Substitutions in a minibinder against a DjlA domain protein

The target is a bacterial co-chaperone DjlA N-terminal domain-containing protein.

Target sequence: MKSILHKLFRSSEPQSSAFDQEHALHVATATLLVEVCRADFVEQQSELDRMRQLLAQQFSLNETDLDELMFQARESADKLVSIQHITRLLNEQFDASMKVRVVEMMWQVVYADGIKDRYEEHLIRQVSELLYLPHSKFIQARHKAEQSIDN

Starting binder sequence: GKAEYEKKKAAAIERLREVNMKARYVEEKHLLKVFKAEAEKEPDPEAEEKIAGAVFLRKVLEKEIMEKLQAGEITPDEAMKMIEEVLKEVEKLQ

Co-folded model of the target and the binder:
Amino acid sequence: MKSILHKLFRSSEPQSSAFDQEHALHVATATLLVEVCRADFVEQQSELDRMRQLLAQQFSLNETDLDELMFQARESADKLVSIQHITRLLNEQFDASMKVRVVEMMWQVVYADGIKDRYEEHLIRQVSELLYLPHSKFIQARHKAEQSIDN
Amino acid sequence: GKAEYEKKKAAAIERLREVNMKARYVEEKHLLKVFKAEAEKEPDPEAEEKIAGAVFLRKVLEKEIMEKLQAGEITPDEAMKMIEEVLKEVEKLQ
Repeated sequence: MKSILHKLFRSSEPQSSAFDQEHALHVATATLLVEVCRADFVEQQSELDRMRQLLAQQFSLNETDLDELMFQARESADKLVSIQHITRLLNEQFDASMKVRVVEMMWQVVYADGIKDRYEEHLIRQVSELLYLPHSKFIQARHKAEQSIDN
Repeated sequence: GKAEYEKKKAAAIERLREVNMKARYVEEKHLLKVFKAEAEKEPDPEAEEKIAGAVFLRKVLEKEIMEKLQAGEITPDEAMKMIEEVLKEVEKLQ
């Protein structure tokens, strides 16, 4: 069984369409959001709703494409051998501002139920380090996510 | 009684989260080695194996212990025993 992540690593150069590469980045991003939802072993509906909202807005997805993305992200998370496969792809393809945005989205999902715990924070910090984000950018992403809750 | 059962269940869940966090620290330690190995083009298959092991153990905590405990398929005492065995395996991966 090949995971969606294995498909992401088939080509060292984009030999497929730009859509296939863009889709792989969407799946990788969504997989990280699923992982943060699972960090406390309970997927809350509010976190799932927020994740769907964020992905649809960030990637301009209609409901059909969003449903497919969510399905693929859950399958990817279930079969994940190592989170570094995801962060490696993001490091290769996303600029610094998009990597900060990914961390911000993870915080936005966590804040959806109003409860931050150390297990979710640890995962987000781990991802931020694997994306080579400076500590100041990690703090900025958290602050931006906090501000979006208040508004 | 029921109050004692729920107290034991809550303790098992908290212990499970502690062991899961230790597995995440082990995973992170070896992920940093893999990143260094990639930058220096010096593969570290032992670190990759330990990452996969830590991830596997976190899945055991989720699927074989937490889900079954919440479904009432294992008792809190049974869960605690299984959690401590997972901890021993996590410590082997350090």

Every structure and every effect on binding described here is a computed prediction, and none has been measured.

1. What does E62Q do to the starting design, where E62 on the binder's second helix rests against target F41? Predicted binding is essentially unchanged, so the starting sequence remains the working design. Q62 still meets F41, and binder L61 joins it there. The contact probably depends on the length and shape that glutamate and glutamine share more than on charge.

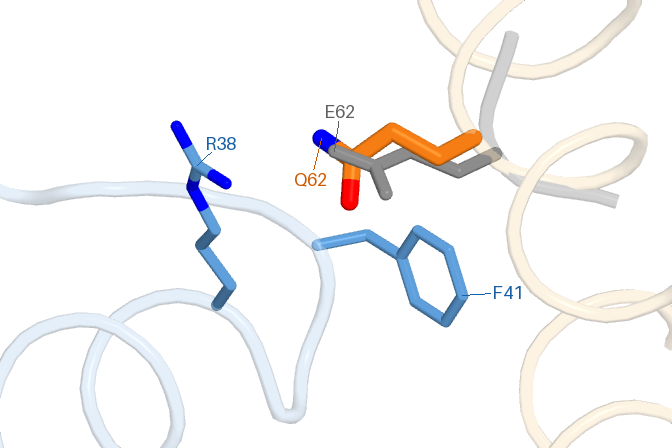
E62Q beside target R38 and F41, with the old side chain in gray, the new one in orange and target residues in blue. These views use one predicted model apiece and draw its polar contacts as dashes; some don't hold up in repeat predictions, and the text doesn't count them.

2. On the binder's first helix, F35 lies against target L130 and Y132, so how does F35Q fare? It is a better predicted binder and becomes the working design. Q35 stays against target Y132 and hydrogen bonds to T87, Y132 and the backbone of L130. This patch appears to favor an amide that can pair with its polar groups, which a phenyl ring cannot do. Elsewhere, salt bridges form from binder E18 to target R118 and from binder R24 to target E35.

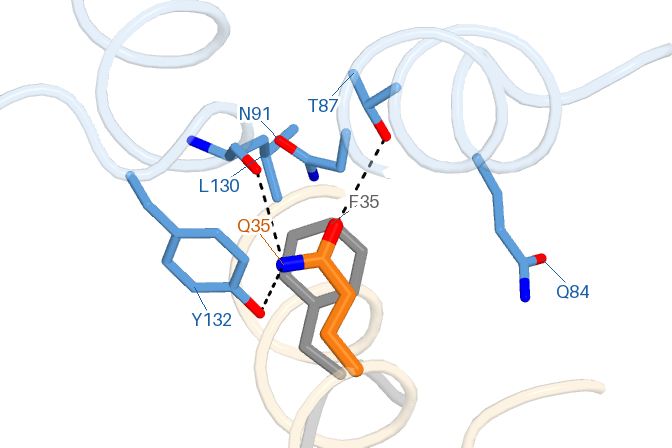
F35Q among target Q84, T87, N91, L130 and Y132.

3. Does M66F matter, given that M66 on the binder's second helix touches target F41? The substitution is predicted to be harmless but brings no gain, and it is not kept. F66 also touches F41, while binder Q35 loses its hydrogen bond to target T87. Either hydrophobic side chain seems adequate here.

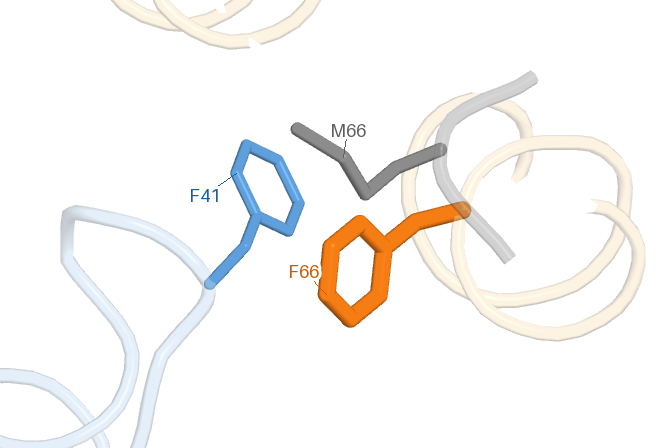
M66F next to target F41.

4. R24, on the binder's first helix, forms a salt bridge with target E35, contacts L123 and hydrogen bonds through its own backbone to Q126. What follows from R24Y? Predicted affinity stays about level, and the working design retains arginine. Y24 trades those interactions for contact with target H122, and several other contacts shift along the helix. The gains may roughly offset the losses.

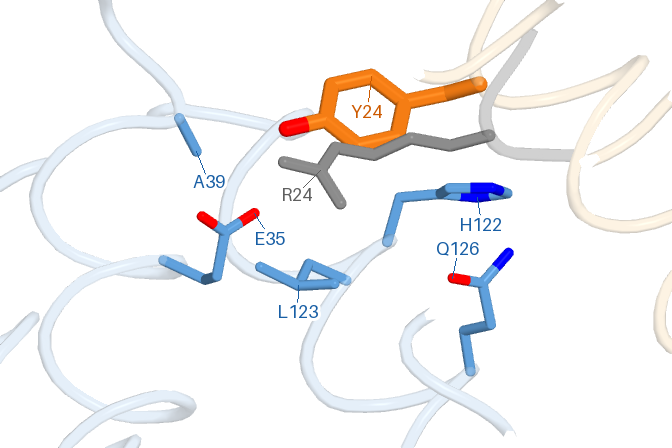
R24Y with target E35, A39, H122, L123 and Q126.

5. What happens when L31G removes a side chain of the binder's first helix that leans on target Q84 and L130? Predicted affinity rises sharply, and this variant becomes the working design. G31 only grazes those residues, but binder E28 gains contact with target E129, and binder E38 with target R88. Although glycine usually costs helix stability, the likely explanation is that leucine crowds this spot and its removal lets the helix settle against the target.

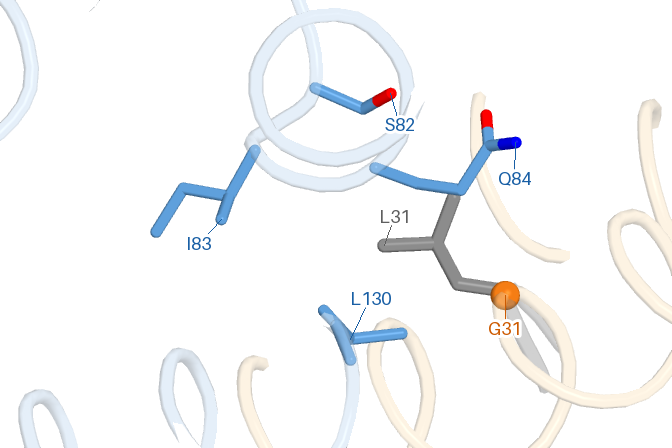
L31G facing target S82, I83, Q84 and L130.

6. With binder G31 scarcely reaching target Q84 and L130, what is the effect of G31E? Predicted binding is greatly reduced, so glycine stays. E31 contacts both residues, hydrogen bonds to target Q126 and bonds through its backbone to Q84, but binder R24 loses its backbone bond to Q126. As with leucine, the room a side chain takes here probably costs more than its contacts return.

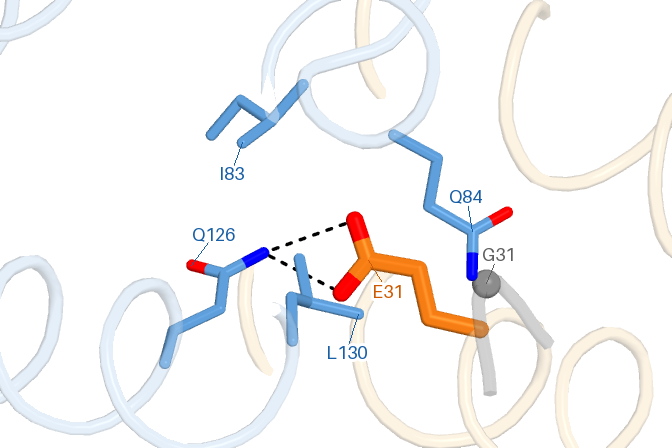
G31E with target I83, Q84, Q126 and L130.

7. How does the design respond to I51Y, where I51 on the binder's second helix just brushes target S82? The variant is a much poorer predicted binder and is set aside. Y51 lies against target V81 and S82 and hydrogen bonds to their backbones. Meanwhile, binder R17 loses contact with target F41, and binder R24 and Q35 lose hydrogen bonds to target Q126 and T87, respectively. The large ring may make its local contacts at the price of displacing the first helix.

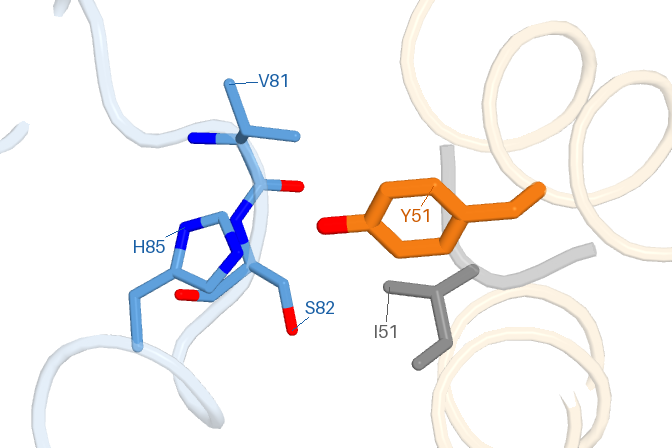
I51Y near target V81, S82 and H85.

8. M21 on the binder's first helix sits against target Y119 and H122. What does M21E change? Predicted affinity falls, and methionine is retained. E21 touches both rings and even adds a hydrogen bond to H122, so the contacts alone do not explain the result. One possibility is that partly burying a carboxylate costs more than the bond repays, whereas methionine suits aromatic neighbors.

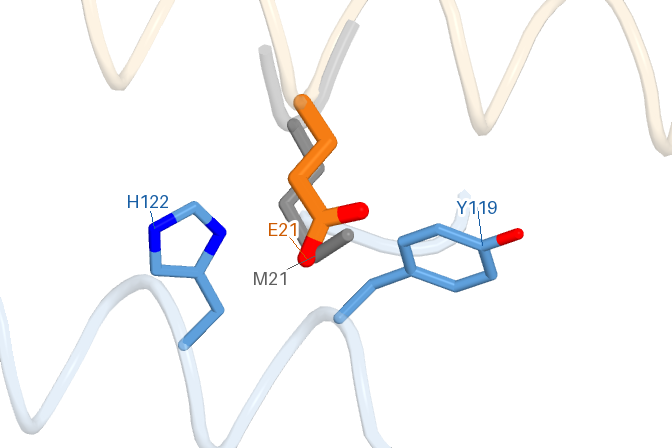
M21E against target Y119 and H122.

9. What comes of E27F, when E27 on the binder's first helix has only glancing contact with target S82, I83 and Q126? It is predicted to be very harmful and is dropped. The variant cannot be placed reliably on the target, so there are no new contacts to interpret. A bulky ring might not fit here, or the charge might matter, but both ideas are conjecture.

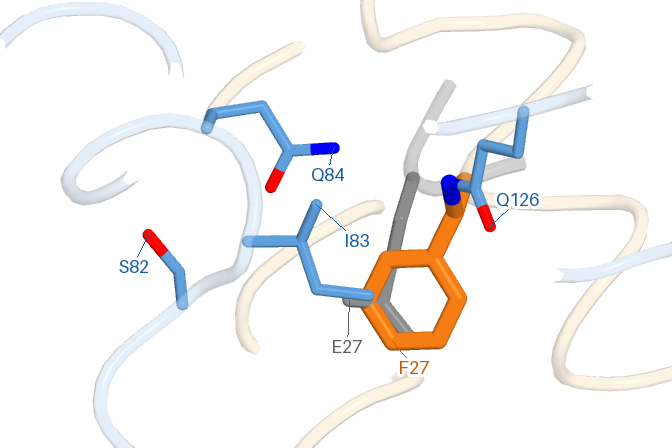
E27F with target S82, I83, Q84 and Q126.

10. In the working design, Y25 on the first helix only skims target R125, so where does Y25D lead? Predicted binding is greatly improved, and the substitution is carried forward. D25 hydrogen bonds to target H122 and Q126. Binder E28 also gains a hydrogen bond to Q126 and stops pressing against target E129. A short carboxylate seems to fit these polar groups better than a large ring, and the positive charge of nearby target R125 may help.

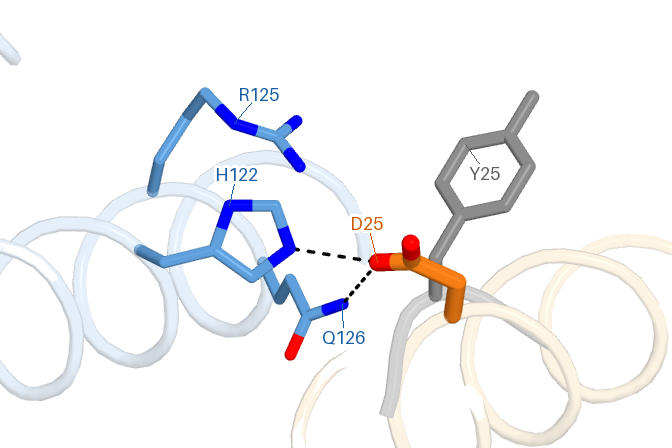
Y25D beside target H122, R125 and Q126.

11. Binder R24 still pairs with target E35, touches L123 and bonds through its backbone to Q126. How does R24F compare? It is a poorer predicted binder, so arginine remains. F24 keeps the L123 contact and the backbone bond and reaches target I83, but the salt bridge is gone. That loss is unlikely to be the whole reason, because R24Y also gives it up without a predicted penalty. Tyrosine's hydroxyl, or the intervening substitutions at binder positions 25 and 31, could account for the difference.

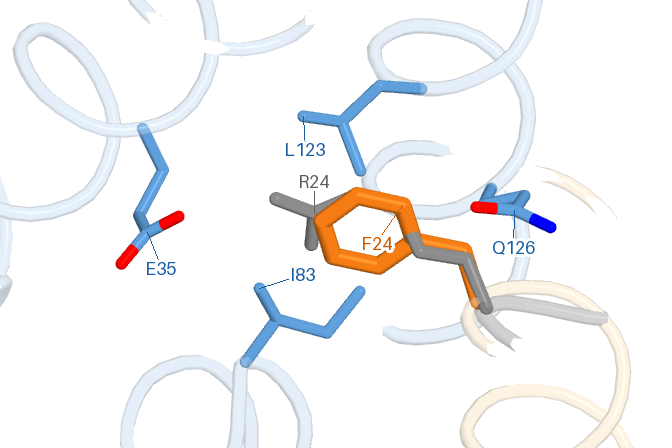
R24F among target E35, I83, L123 and Q126.

12. What does R17D do, given that R17 on the binder's first helix lies along target F41 and Y119 and hydrogen bonds to the backbone of D40? Predicted affinity falls steeply, and the variant is discarded. D17 touches Y119 and bonds to it through its own backbone, but reaches neither D40 nor F41. Binder E18 also loses its salt bridge to target R118. Aspartate presumably lacks both the length to span the aromatic rings and the side-chain donor needed by a backbone carbonyl.

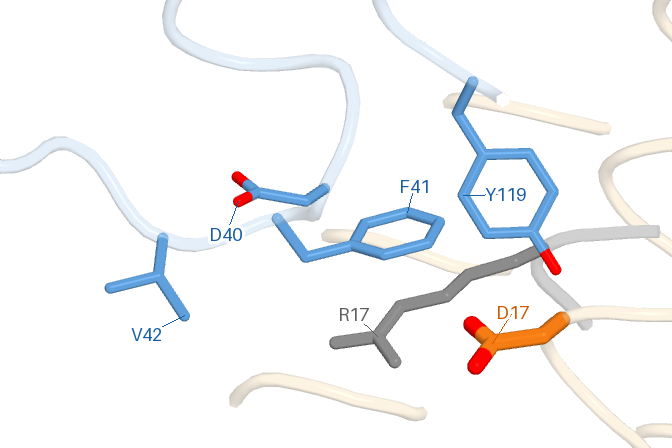
R17D with target D40, F41, V42 and Y119.

13. R58 on the binder's second helix makes only marginal contact with target E35. What is the result of R58I? Predicted binding is severely reduced, and the working design keeps R58. No dependable arrangement of the complex emerges, so contacts cannot supply the reason. Arginine may offer a useful positive charge near target E35, or the branched isoleucine may disturb the binder's helix.

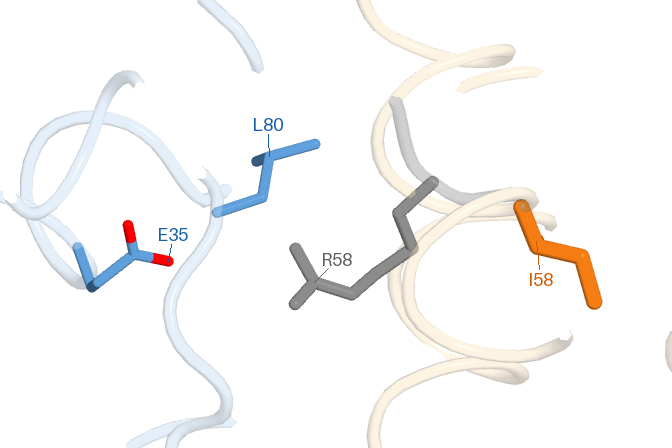
R58I laid onto the earlier design's pose, with target E35 and L80.

14. Does K36I alter anything, with K36 on the binder's first helix only just within reach of target Y132? Predicted binding is about the same, and the substitution is not adopted. I36 is similarly remote from Y132, and binder V34 loses contact with target Q84. Position 36 probably lies too far toward the edge for this exchange to count.

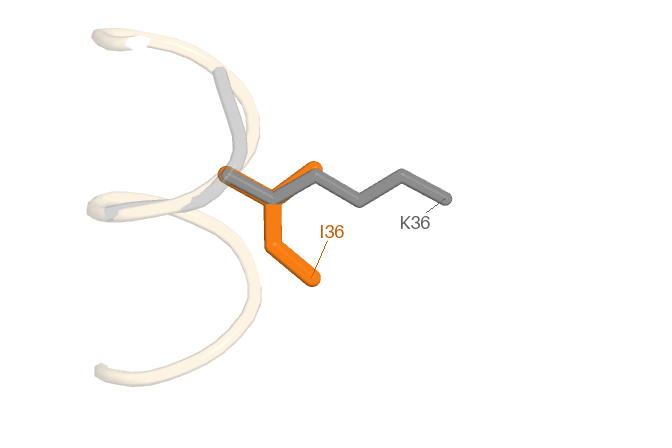
K36I, with no target residue close enough to be drawn.

15. What about G31K, at the binder glycine that lightly meets target Q84 and L130? This variant is a far poorer predicted binder, and G31 stays. K31 contacts target I83, Q84 and L130, while binder R24 loses its backbone bond to target Q126 and binder V55 leaves target S82. Hydrophobic, acidic and basic side chains all trail glycine by a wide margin, which points to size as the problem.

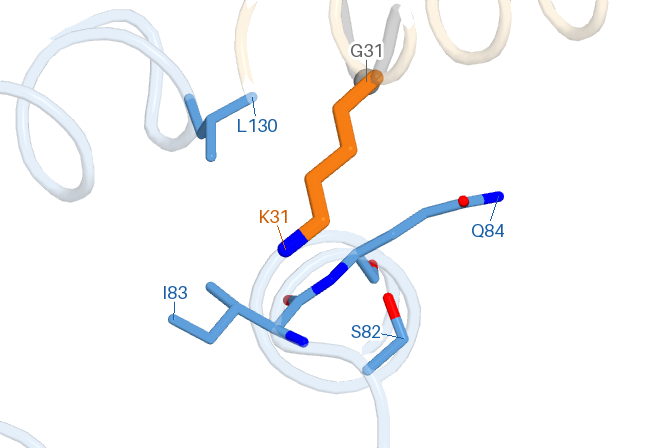
G31K facing target S82, I83, Q84 and L130.

16. L16 on the binder's first helix nestles against target F41, so how does L16F turn out? It is predicted to be harmful and is left out. F16 still touches F41, but neighboring binder R17 exchanges its hydrogen bond to the target D40 backbone for a salt bridge with target D117. The larger ring may alter the fit around F41 enough to redirect that arginine.

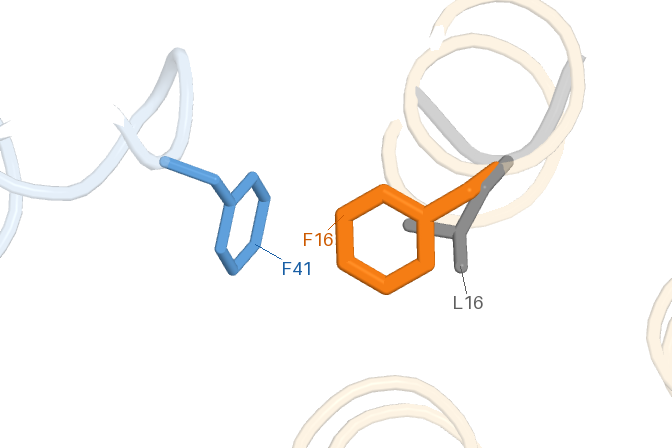
L16F next to target F41.

17. What happens when N20Q lengthens an amide on the binder's first helix that also contacts target F41? Predicted affinity falls, so asparagine is kept. Q20 maintains the F41 contact, while binder R17 leaves the target D40 backbone for the A39 backbone and a salt bridge with D117. The resemblance to L16F suggests that extra bulk on this side of F41 upsets a favorable placement of R17.

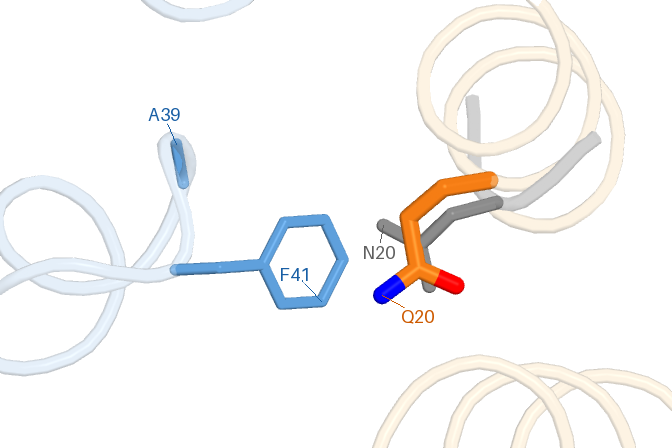
N20Q beside target A39 and F41.

18. E38 on the binder's first helix lies against target R88 and forms a salt bridge with it. How does E38F fare? Predicted binding is roughly unchanged, and the working design keeps glutamate. F38 contacts target R88 and E92, while binder Q35 gains a hydrogen bond to the R88 backbone and loses its close fit against target Y132. A ring lying along arginine may compensate for the missing charge pair.

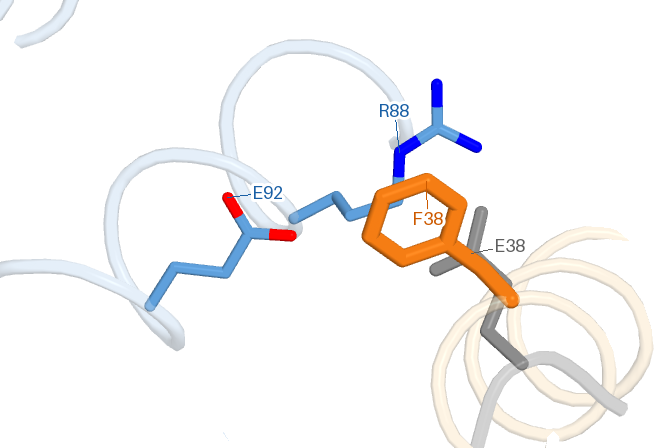
E38F with target R88 and E92.

The best design overall carries Y25D+L31G+F35Q and is a far better predicted binder than the starting sequence, with a confidently modelled interface.

Final binder sequence: GKAEYEKKKAAAIERLREVNMKARDVEEKHGLKVQKAEAEKEPDPEAEEKIAGAVFLRKVLEKEIMEKLQAGEITPDEAMKMIEEVLKEVEKLQ

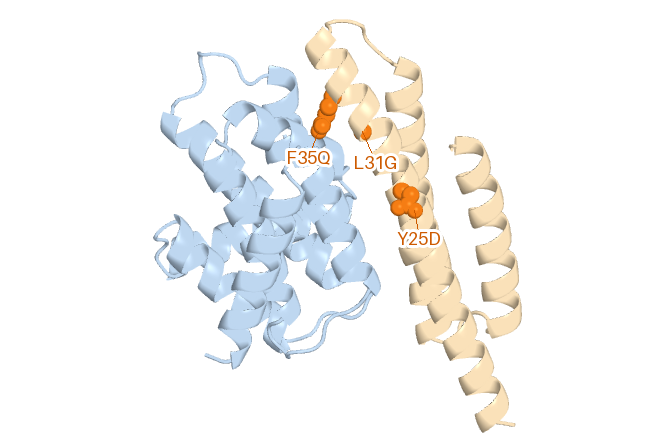
The whole final complex, with the target in pale blue, the binder in pale orange and the side chains that differ from the start as orange spheres.

The predictions favor a binder whose first helix carries most of the interface, fitting closely and pairing with the target's polar groups. They prefer glycine at binder position 31, opposite target Q84 and L130. At position 25 they favor a short hydrogen bond acceptor, aspartate, for target H122 and Q126. At position 35 they favor glutamine, whose amide reaches target T87, Y132 and the L130 backbone.

Around target F41 and Y119, the favored binder has a long arginine at 17, leucine at 16, asparagine at 20 and an uncharged methionine at 21. Binder R24 pairs with target E35, although tyrosine is tolerated there in an earlier design. Binder E14 and E18 form modelled salt bridges with target R118, but no variant tests them. Binder E27 and R58 are best retained despite their sparse contacts, while positions 36, 38, 62 and 66 each accept the one alternative tried.

The predictions argue against long side chains at binder position 31, aromatic rings at 16, 27 and 51, phenylalanine at 24, a longer amide at 20, acidic residues at 17 and 21, and isoleucine at 58. On this target, added local contacts often accompany weaker predicted binding when the first helix loses interactions elsewhere.